Reworking a nanobody against a DUF1641 domain-containing protein from Carnobacteriaceae

The nanobody covers a patch of the target where helices meet the loops beside them. Oily side chains lie there among charged and polar ones, so a good partner has to fill greasy hollows and also answer charge. The target is a DUF1641 domain-containing protein from Carnobacteriaceae, perhaps one domain of a longer chain. The structures are computer models, and the binding outcomes are estimates drawn from predicted interfaces; none of it has been measured.

Target sequence: MENKLVKSFSETILNDDLKAISGELLEASLDSIVDSEVLQKVPIVGTLLAIGKTGMILKNRNLIRQTLQFMHELNNRSIDEEKKVEFSERIQAGDKRAQEEIERIMLILDSTIDLEKSIILARLVAAYINEIISYAEFHELTDILNRFYLSDKQMLLQIRTSIITDSIGQEIYRVERLTGMGLIDATLKMVSFSNEVGRQDKYVSISSIGMLFCDIGFSGDRV
Starting nanobody: QVQLVESGGGSVQAGGSLRLSCAASGQISSFKVMGWFRQAPGKEREGVAALIISDGNTYYADSVKGRFTVSLDNAKNTVYLQMNSLKPEDTALYYCAAEEVLSWSGSNYLYRWYWGQGTQVTVSA

Computed backbone of the complex, before any changes:
């Protein structure tokens, strides 16, 4: 758990010199990392190569790809320069909270296989740096992201936009999974004395944290 | 202040087409979601189609998917609903609606829905 890996990661994602070429870095070939002049300039790549882990090439490829995707999306965000500098300065000063925040981001990227989750994470981080969400909200939203099933995205956004407002005709396990994540609220409908077959349907609506998750995480926003 | 004005409703025979329009009097850039809802007599209001302004992604009720298309013209501040292959069960009062974000603070993330007056669509067998 050396500060070198955390430091190299933060230098990768916050580096203005890499910002202009982030799309080119993402498209670079990962098959020959040691031969790529473009990738060798990326601090996290250099640190991983210096560790010299044989047999770890697949895991290193994933972390590199997820980091590049994250960086590319982060660079597409409007981040207040003053707040970005303050965030960088906290990391460089050895602020324990800032180092824990960077380590958390890196560990999420290392553990995910879906590039879309790295895109969502970048949007959450940008919102956090811009102080749109609090430290507590950032932690809660990233915990949700770790557990989130991307296959639930369509239904979640249908609920966010009020296209779906009840469970009628919906996959019950998906409604229950979204409810268990805290992303939606589900309440039982009043019992009817009709000749219906006795199904218990629920009203569904987006929760407060679900609103933040959707509007930050799935926005192609132009903020 | 913000007003949504629907137009394009009317009567049509089954299988026909209609195009609904919703002109917004304010800046669309402040809206997060715009869409169409409908209410038939004796039924609850239901979502039909919605568009997320920031990315242009669209979402539809299962009952209209493949037949209806929602779109946005930013230059005209107008959202459209193209309704094809209309069925008698599509008969309803159609409302345009928009969601505006009032607060950007995470813990005080507040929003408001604006509604048009509605335009009647009647589909004859």
């Amino acid at each position: 758990m050396e500060n070198k890996l955390v430091k190299s990661f933060s230098e990768t994602i916050l580096n203005d010199d890499l910002k202009a070429i982030s799309g080119e870095l993402l498209e670079a070939s990962l098959d020959s990392i040691v031969d790529s002049e473009v990738l060798q300039k990326v601090p996290i790549v250099g640190t991983l190569l210096a560790i010299g882990k044989t047999g770890m090439i697949l895991k290193n490829r994933n972390l590199i790809r997820q980091t590049l995707q994250f960086m590319h999306e982060l660079n597409n965000r409007s981040i207040d320069e003053e707040k970005k500098v303050e965030f960088s300065e906290r990391i460089q000063a050895g602020d324990k909270r800032a180092q824990e925040e960077i380590e958390r981001i890196m560990l999420i990227l290392d553990s995910t296989i879906d590039l879309e989750k790295s895109i969502i994470l970048a949007r959450l981080v940008a919102a956090y740096i811009n102080e749109i969400i609090s430290y507590a909200e950032f932690h809660e939203l990233t915990d949700i992201l770790n557990r989130f099933y991307l296959s639930d995205k369509q239904m979640l956004l249908q609920i966010r936009t009020s296209i779906i407002t009840d469970s009628i005709g919906q996959e019950i396990y998906r409604v229950e999974r979204l409810t268990g994540m805290g992303l939606i609220d589900a309440t039982l409908k009043m019992v009817s004395f009709s000749n219906e077959v006795g199904r218990q349907d629920k009203y569904v609506s987006i929760s407060s944290i679900g609103m933040l998750f959707c509007d930050i995480g799935f926005s192609g926003d132009r903020v | 202040q913000v007003q949504l004005v629907e137009s394009g409703g009317g009567s049509v025979q089954a299988g026909g087409s209609l195009r609904l329009s919703c002109a917004a009097s304010g800046q669309i850039s402040s809206f997060k979601v715009m869409g169409w809802f409908r209410q038939a007599p004796g039924k609850e209001r239901e979502g039909v189609a919605a568009l997320i302004i920031s990315d242009g992604n669209t979402y539809y009720a299962d009952s209209v998917k493949g037949r209806f298309t929602v779109s946005l013209d930013n230059a005209k501040n107008t959202v459209y609903l193209q309704m094809n292959s209309l069925k008698p069960e599509d008969t309803a009062l159609y409302y345009c609606a928009a969601e505006e974000v009032l607060s950007w603070s995470g813990s005080n993330y507040l929003y408001r829905w604006y509604w048009g007056q509605g335009t009647q669509v009647t589909v004859s067998a």

Numbering is sequential along each chain. In the starting model, the binder's CDR1 and CDR2 lie near T161, I163 and S219 of the target, while its CDR3 reaches R160, M211, L212 and D215. Each round applies one or more edits to the incumbent, the best design so far, and an edited design replaces the incumbent only if it is predicted to bind better.

The first round makes a single edit, D55N, in CDR2. D55 only grazes F218 and G220 of the target. The swap removes a negative charge and keeps nearly the same shape. The edited design is a far poorer predicted binder, and the starting design remains the incumbent. The model no longer places the nanobody dependably, so there are no new contacts to read, and the slight contacts of D55 don't explain so large a loss.

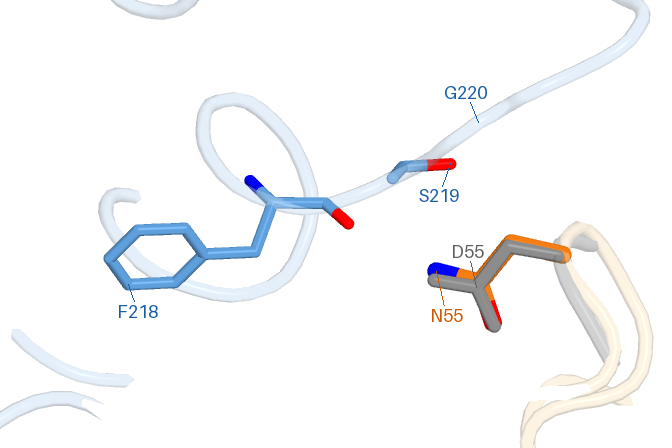
The D55N edit in CDR2 near F218, S219 and G220, with the old side chain gray, the new one orange and target residues blue, the variant laid onto the earlier design's pose. In every panel, a dashed line is a polar contact in that particular model; the text counts only contacts that most of the models share.

The next round combines V33Y in CDR1, S54R and Y59S in CDR2, and G106W in CDR3. In the incumbent, V33 packs against T161, S54 hydrogen-bonds to S219, Y59 lies against L157, and G106 makes slight contact with E137 and L212. Predicted binding is greatly reduced, and the incumbent stays. No reliable arrangement of the complex emerges. Three of the four new side chains are much bulkier than the old ones, so crowding is a plausible cause, but the edits can't be separated.

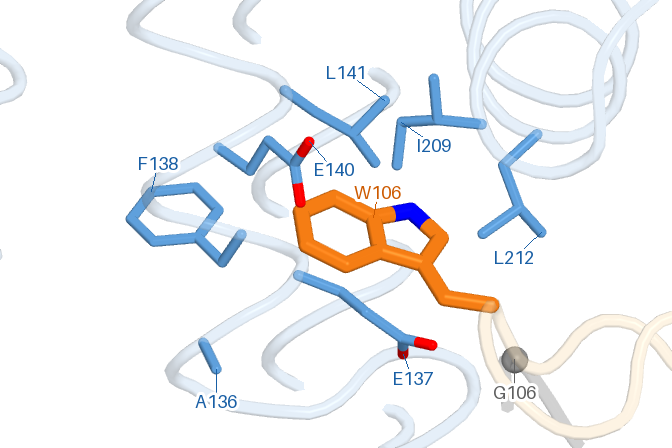
The G106W edit in CDR3 near E137, I209 and L212 of the target, with the variant laid onto the earlier design's pose.

Another four-part round brings K32F in CDR1, I52L and Y59K in CDR2, and Y111F in CDR3. K32 packs on D215, I52 on T161, Y59 on L157 and Y111 on M211. This set is expected to reduce affinity severely, so the incumbent is kept. The binding pose is again too uncertain to interpret. Y59K puts a charge where an aromatic ring had met the oily L157, which may hurt, though the blame can't be assigned to any one edit.

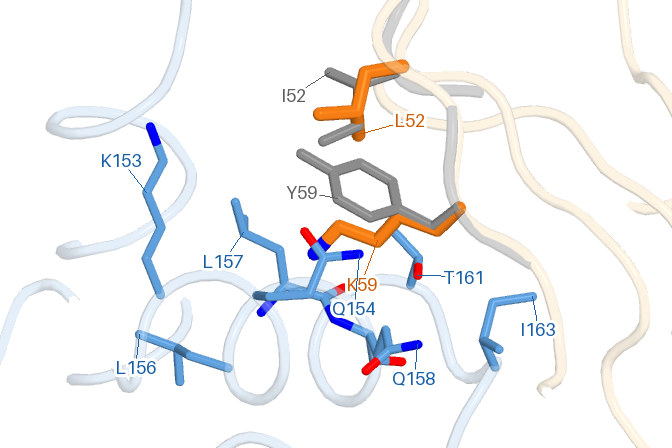
The Y59K and I52L edits in CDR2 near L157, T161 and I163 of the target, with the variant laid onto the earlier design's pose.

K32Y comes next, alone. This CDR1 lysine rests against D215, with R160 close by. The edited design is a better predicted binder and becomes the incumbent. Y32 now packs on both R160 and D215. The likely reason is that a broad aromatic ring with a polar end can cover the two residues together.

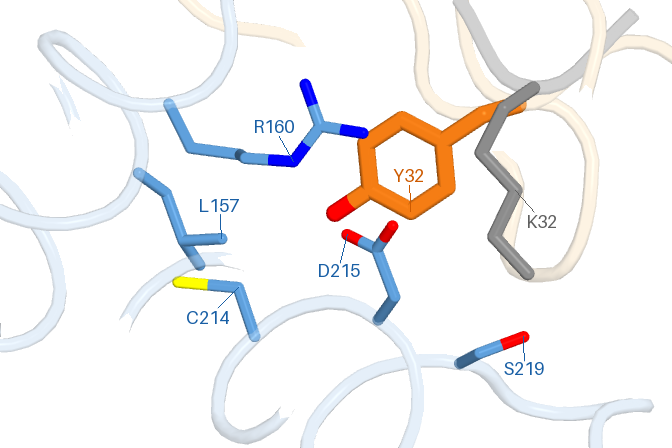
The K32Y edit in CDR1 near R160, C214 and D215 of the target.

With Y32 in place, the next edit is Y109L in CDR3. Y109 has only slight contact with L212 in this incumbent. Predicted binding is essentially unchanged, so the edit is not carried forward. L109 packs on M211 and L212, a sensible match of oily side chains, but that added contact brings no predicted gain.

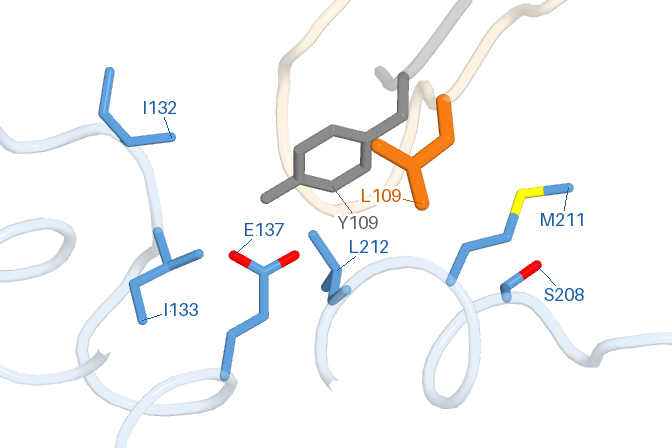
The Y109L edit in CDR3 near I132, M211 and L212 of the target.

The following round joins D55N and Y59V in CDR2 with W104Y in CDR3. D55 still only grazes F218 and G220. Y59 packs on Q154, L157 and Q158, and W104 lies against I132, L212, D215 and I216. Together the edits are expected to enhance affinity, and all three join the incumbent. The N55 side chain now hydrogen-bonds to the backbone of F218 and S219. V59 packs on L157, Q158 and I163, and Y104 packs on L212 and D215 while hydrogen-bonding to D215. Elsewhere, D62 and K65 of the binder gain hydrogen bonds to Q158 and Q154, W113 comes to rest on S162, and A50 loses T161. The added polar contacts probably help, but no single edit can take the credit. Nor do the contacts show why D55N fares so differently here than it did alone in the starting design.

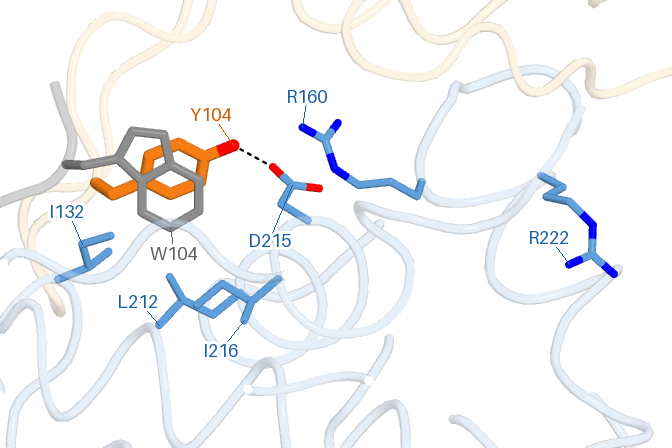
The W104Y edit in CDR3 near I132, L212 and D215 of the target.

Now Y32L, V59G, E99V and W113M are tried together. Y32 spans R160 and D215, V59 packs on L157, Q158 and I163, E99 of CDR3 forms a salt bridge with R160, and W113 rests on S162. The combination is a far poorer predicted binder, and the incumbent stands. The nanobody loses its well-defined place on the target. E99V removes the negative charge facing R160, a likely contributor among four simultaneous changes.

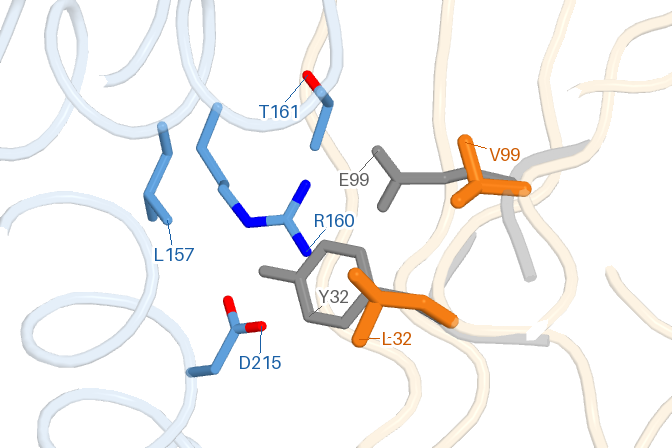
The Y32L and E99V edits near R160, T161 and D215 of the target, with the variant laid onto the earlier design's pose.

The next round is a small one: S54T in CDR2, which adds one methyl group. S54 has slight contact with S219. Predicted binding is unchanged for practical purposes, and serine stays. T54 lightly touches G220 and R222 instead, and E44 of the binder no longer sits close to the like-charged D166. So modest a change in size and contact fits the flat result.

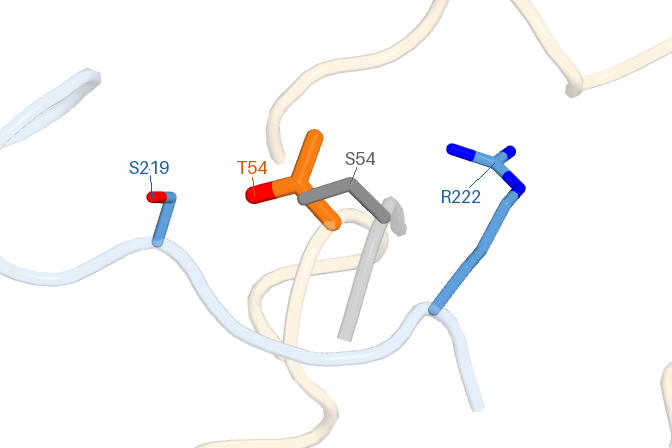
The S54T edit in CDR2 near S219 and R222 of the target.

V59Y, E99Q and W113F follow as a set. V59 packs on L157, Q158 and I163, E99 pairs with R160, and W113 covers S162. This design is expected to bind far less well, and the incumbent remains. Its contacts can't be read with any confidence. Glutamine is close to glutamate in size but has no charge, so losing the ionic pair with R160 may matter, although the other two edits could share the blame.

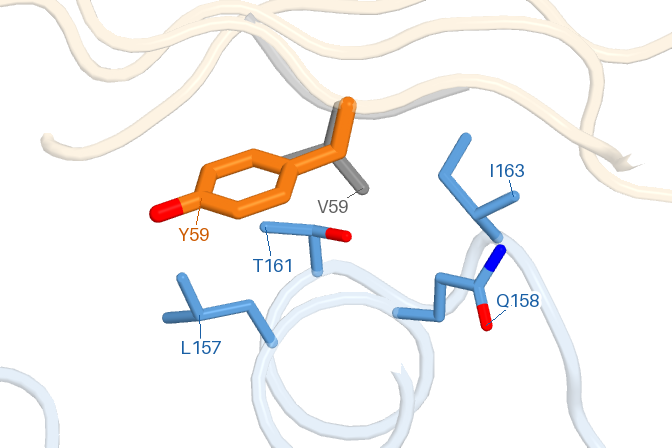
The V59Y edit in CDR2 near L157, T161 and I163 of the target, with the variant laid onto the earlier design's pose.

Y32H then changes CDR1 alone. Y32 packs on R160 and D215. The edited design is a poorer predicted binder, though it doesn't collapse, and tyrosine is kept. H32 makes only a faint contact with R160 and none with D215; A50 regains T161, while V59 loses I163. Histidine's smaller ring probably covers less of this spot.

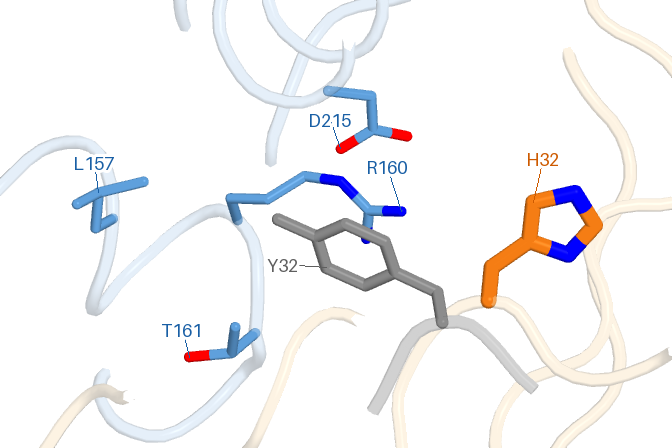
The Y32H edit in CDR1 near R160, T161 and D215 of the target.

A three-part round sets G56A and N57E in CDR2 beside Y104D in CDR3. G56 grazes V223, N57 packs on V223, and Y104 packs on L212 and D215 with a hydrogen bond to D215. Predicted binding comes out about level, so none of the edits is adopted. E57 forms a salt bridge with K153, A56 has no steady contact, and D104 lightly touches I132. I52 gains L157, S54 gains R222, and the backbones of G106 and I132 pair, while W113 loses S162. The new ionic pair may offset the contacts lost by Y104, which would leave little net change.

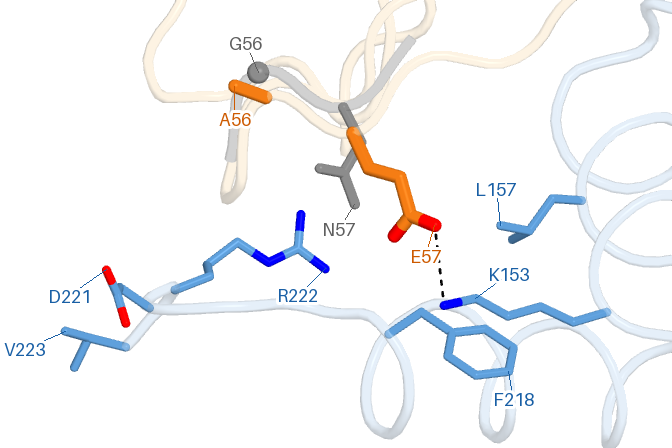
The N57E and G56A edits in CDR2 near K153, R222 and V223 of the target.

CDR3 takes four edits at once: E99Q, S105T, N108Y and R112I. E99 is paired with R160, while the other three have no steady contact with the target. The result is a much poorer predicted binder, and the incumbent holds. No trustworthy pose is found. The only established contact among these positions is the one between E99 and R160, so its lost charge is the simplest suspect, but not an isolated one.

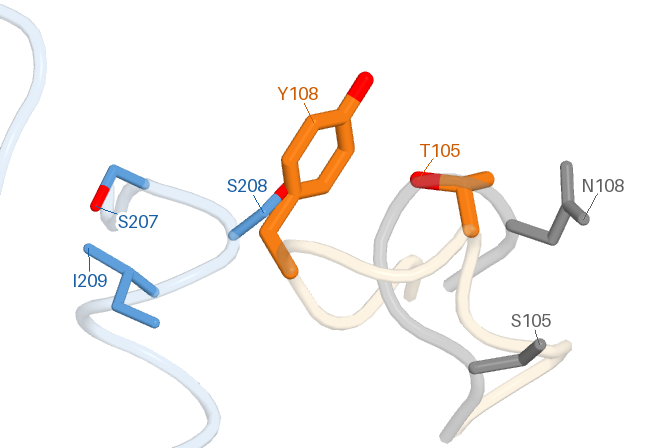
The N108Y and S105T edits in CDR3 near S207, S208 and I209 of the target, with the variant laid onto the earlier design's pose.

Next come I52E and V59Y in CDR2 with E99Q and G106R in CDR3. I52 packs on T161, V59 on L157, Q158 and I163; E99 holds R160, and G106 grazes E137. Affinity is expected to fall sharply, leaving the incumbent in place. The interface can't be modelled with confidence. I52E puts a charge in an oily part of CDR2, and E99Q removes one facing R160; either could contribute.

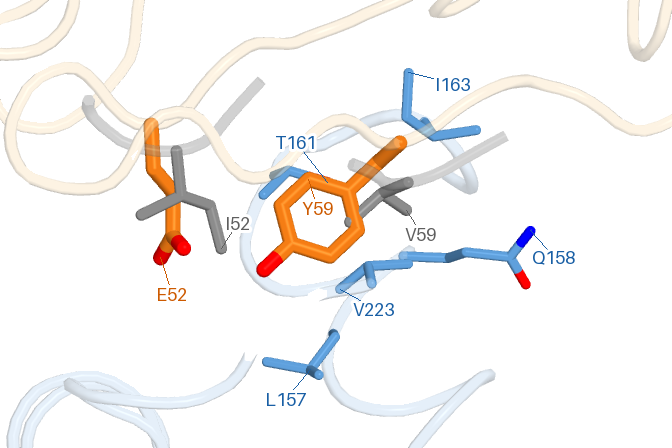
The V59Y and I52E edits in CDR2 near L157, T161 and I163 of the target.

E99A puts that CDR3 position to the test by itself. E99 forms its salt bridge with R160. Predicted binding is drastically reduced, and glutamate stays. The model finds no dependable pose. Since nothing else changes, the loss belongs to this edit, most likely because alanine has no charge to offer R160.

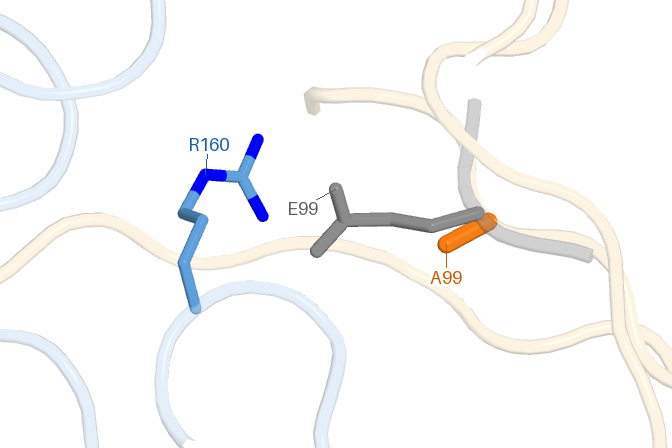
The E99A edit in CDR3 near R160 of the target, with the variant laid onto the earlier design's pose.

The next set is S30G in CDR1, A50T in CDR2, and Y109L and L110P in CDR3. S30 and L110 have no steady contact, A50 packs on I163, and Y109 packs on M211. The edited design is a better predicted binder, and all four edits are carried forward. T50 hydrogen-bonds to T161 and packs on T161 and I163. P110 now packs on M211, which L109 only grazes, and G30 still touches nothing steadily. V59 loses I163 and Y104 loses L212. Threonine's added hydroxyl plausibly helps at T161, but the four edits were not separated.

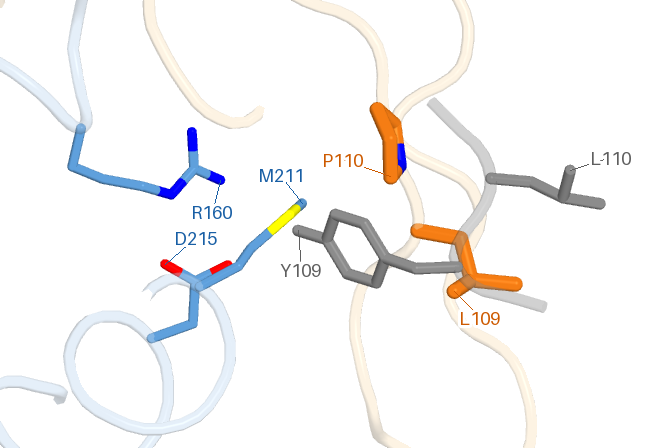
The Y109L and L110P edits in CDR3 near R160, M211 and D215 of the target.

Another combination follows: Y32R, V59I, E99I and S107P. Y32 packs on R160 and D215 and hydrogen-bonds to D215, V59 packs on L157 and Q158, E99 bridges to R160, and S107 grazes I132 and L212. This is a far poorer predicted binder, and the incumbent is unchanged. The complex has no settled pose. E99I again takes away the charge facing R160, a probable cause given what E99A does alone, while the effects of the other edits stay hidden.

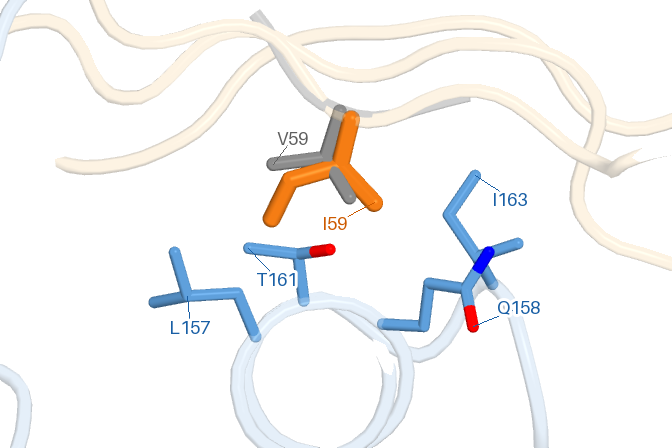
The V59I edit in CDR2 near L157, T161 and I163 of the target, with the variant laid onto the earlier design's pose.

The best design overall is therefore the one that carries K32Y, then D55N, Y59V and W104Y, then S30G, A50T, Y109L and L110P. It is a far better predicted binder than the starting nanobody.

Final nanobody: QVQLVESGGGSVQAGGSLRLSCAASGQISGFYVMGWFRQAPGKEREGVATLIISNGNTVYADSVKGRFTVSLDNAKNTVYLQMNSLKPEDTALYYCAAEEVLSYSGSNLPYRWYWGQGTQVTVSA

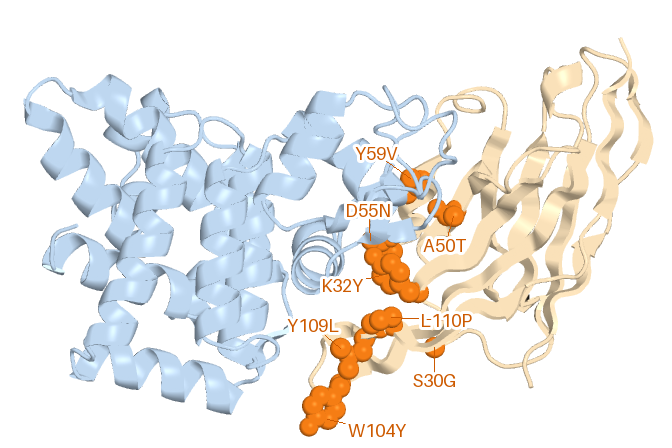
The whole final complex, with the target pale blue, the binder pale orange, and the side chains that differ from the start shown as orange spheres.

What the predictions favor most clearly is a negative charge at binder position 99, facing R160 of the target. Glutamate should stay there: alanine alone is enough to ruin the predicted complex, and every set that replaces E99 with a neutral residue fails too. Position 32 favors tyrosine, which packs across R160 and D215. Both lysine and histidine do worse there in single swaps, while phenylalanine, leucine and arginine were tried only in company.

In CDR2, the favored design has threonine at 50 to meet T161 and I163, isoleucine at 52 against T161, asparagine at 55 to reach the backbone of F218 and S219, and a compact oily valine at 59 against L157 and Q158. The support for T50, N55 and V59 comes from grouped edits, and N55 fails alone in the starting design, so its value seems to depend on its surroundings. In CDR3, a residue that packs on M211 is reasonable, a role P110 takes in the final model; Y109L by itself changes little. Position 54 tolerates serine or threonine.

The main thing to avoid is losing the charge at 99. Bulky or charged replacements in the tightly packed CDR2 and at G106 also deserve caution, though they failed only as parts of larger sets.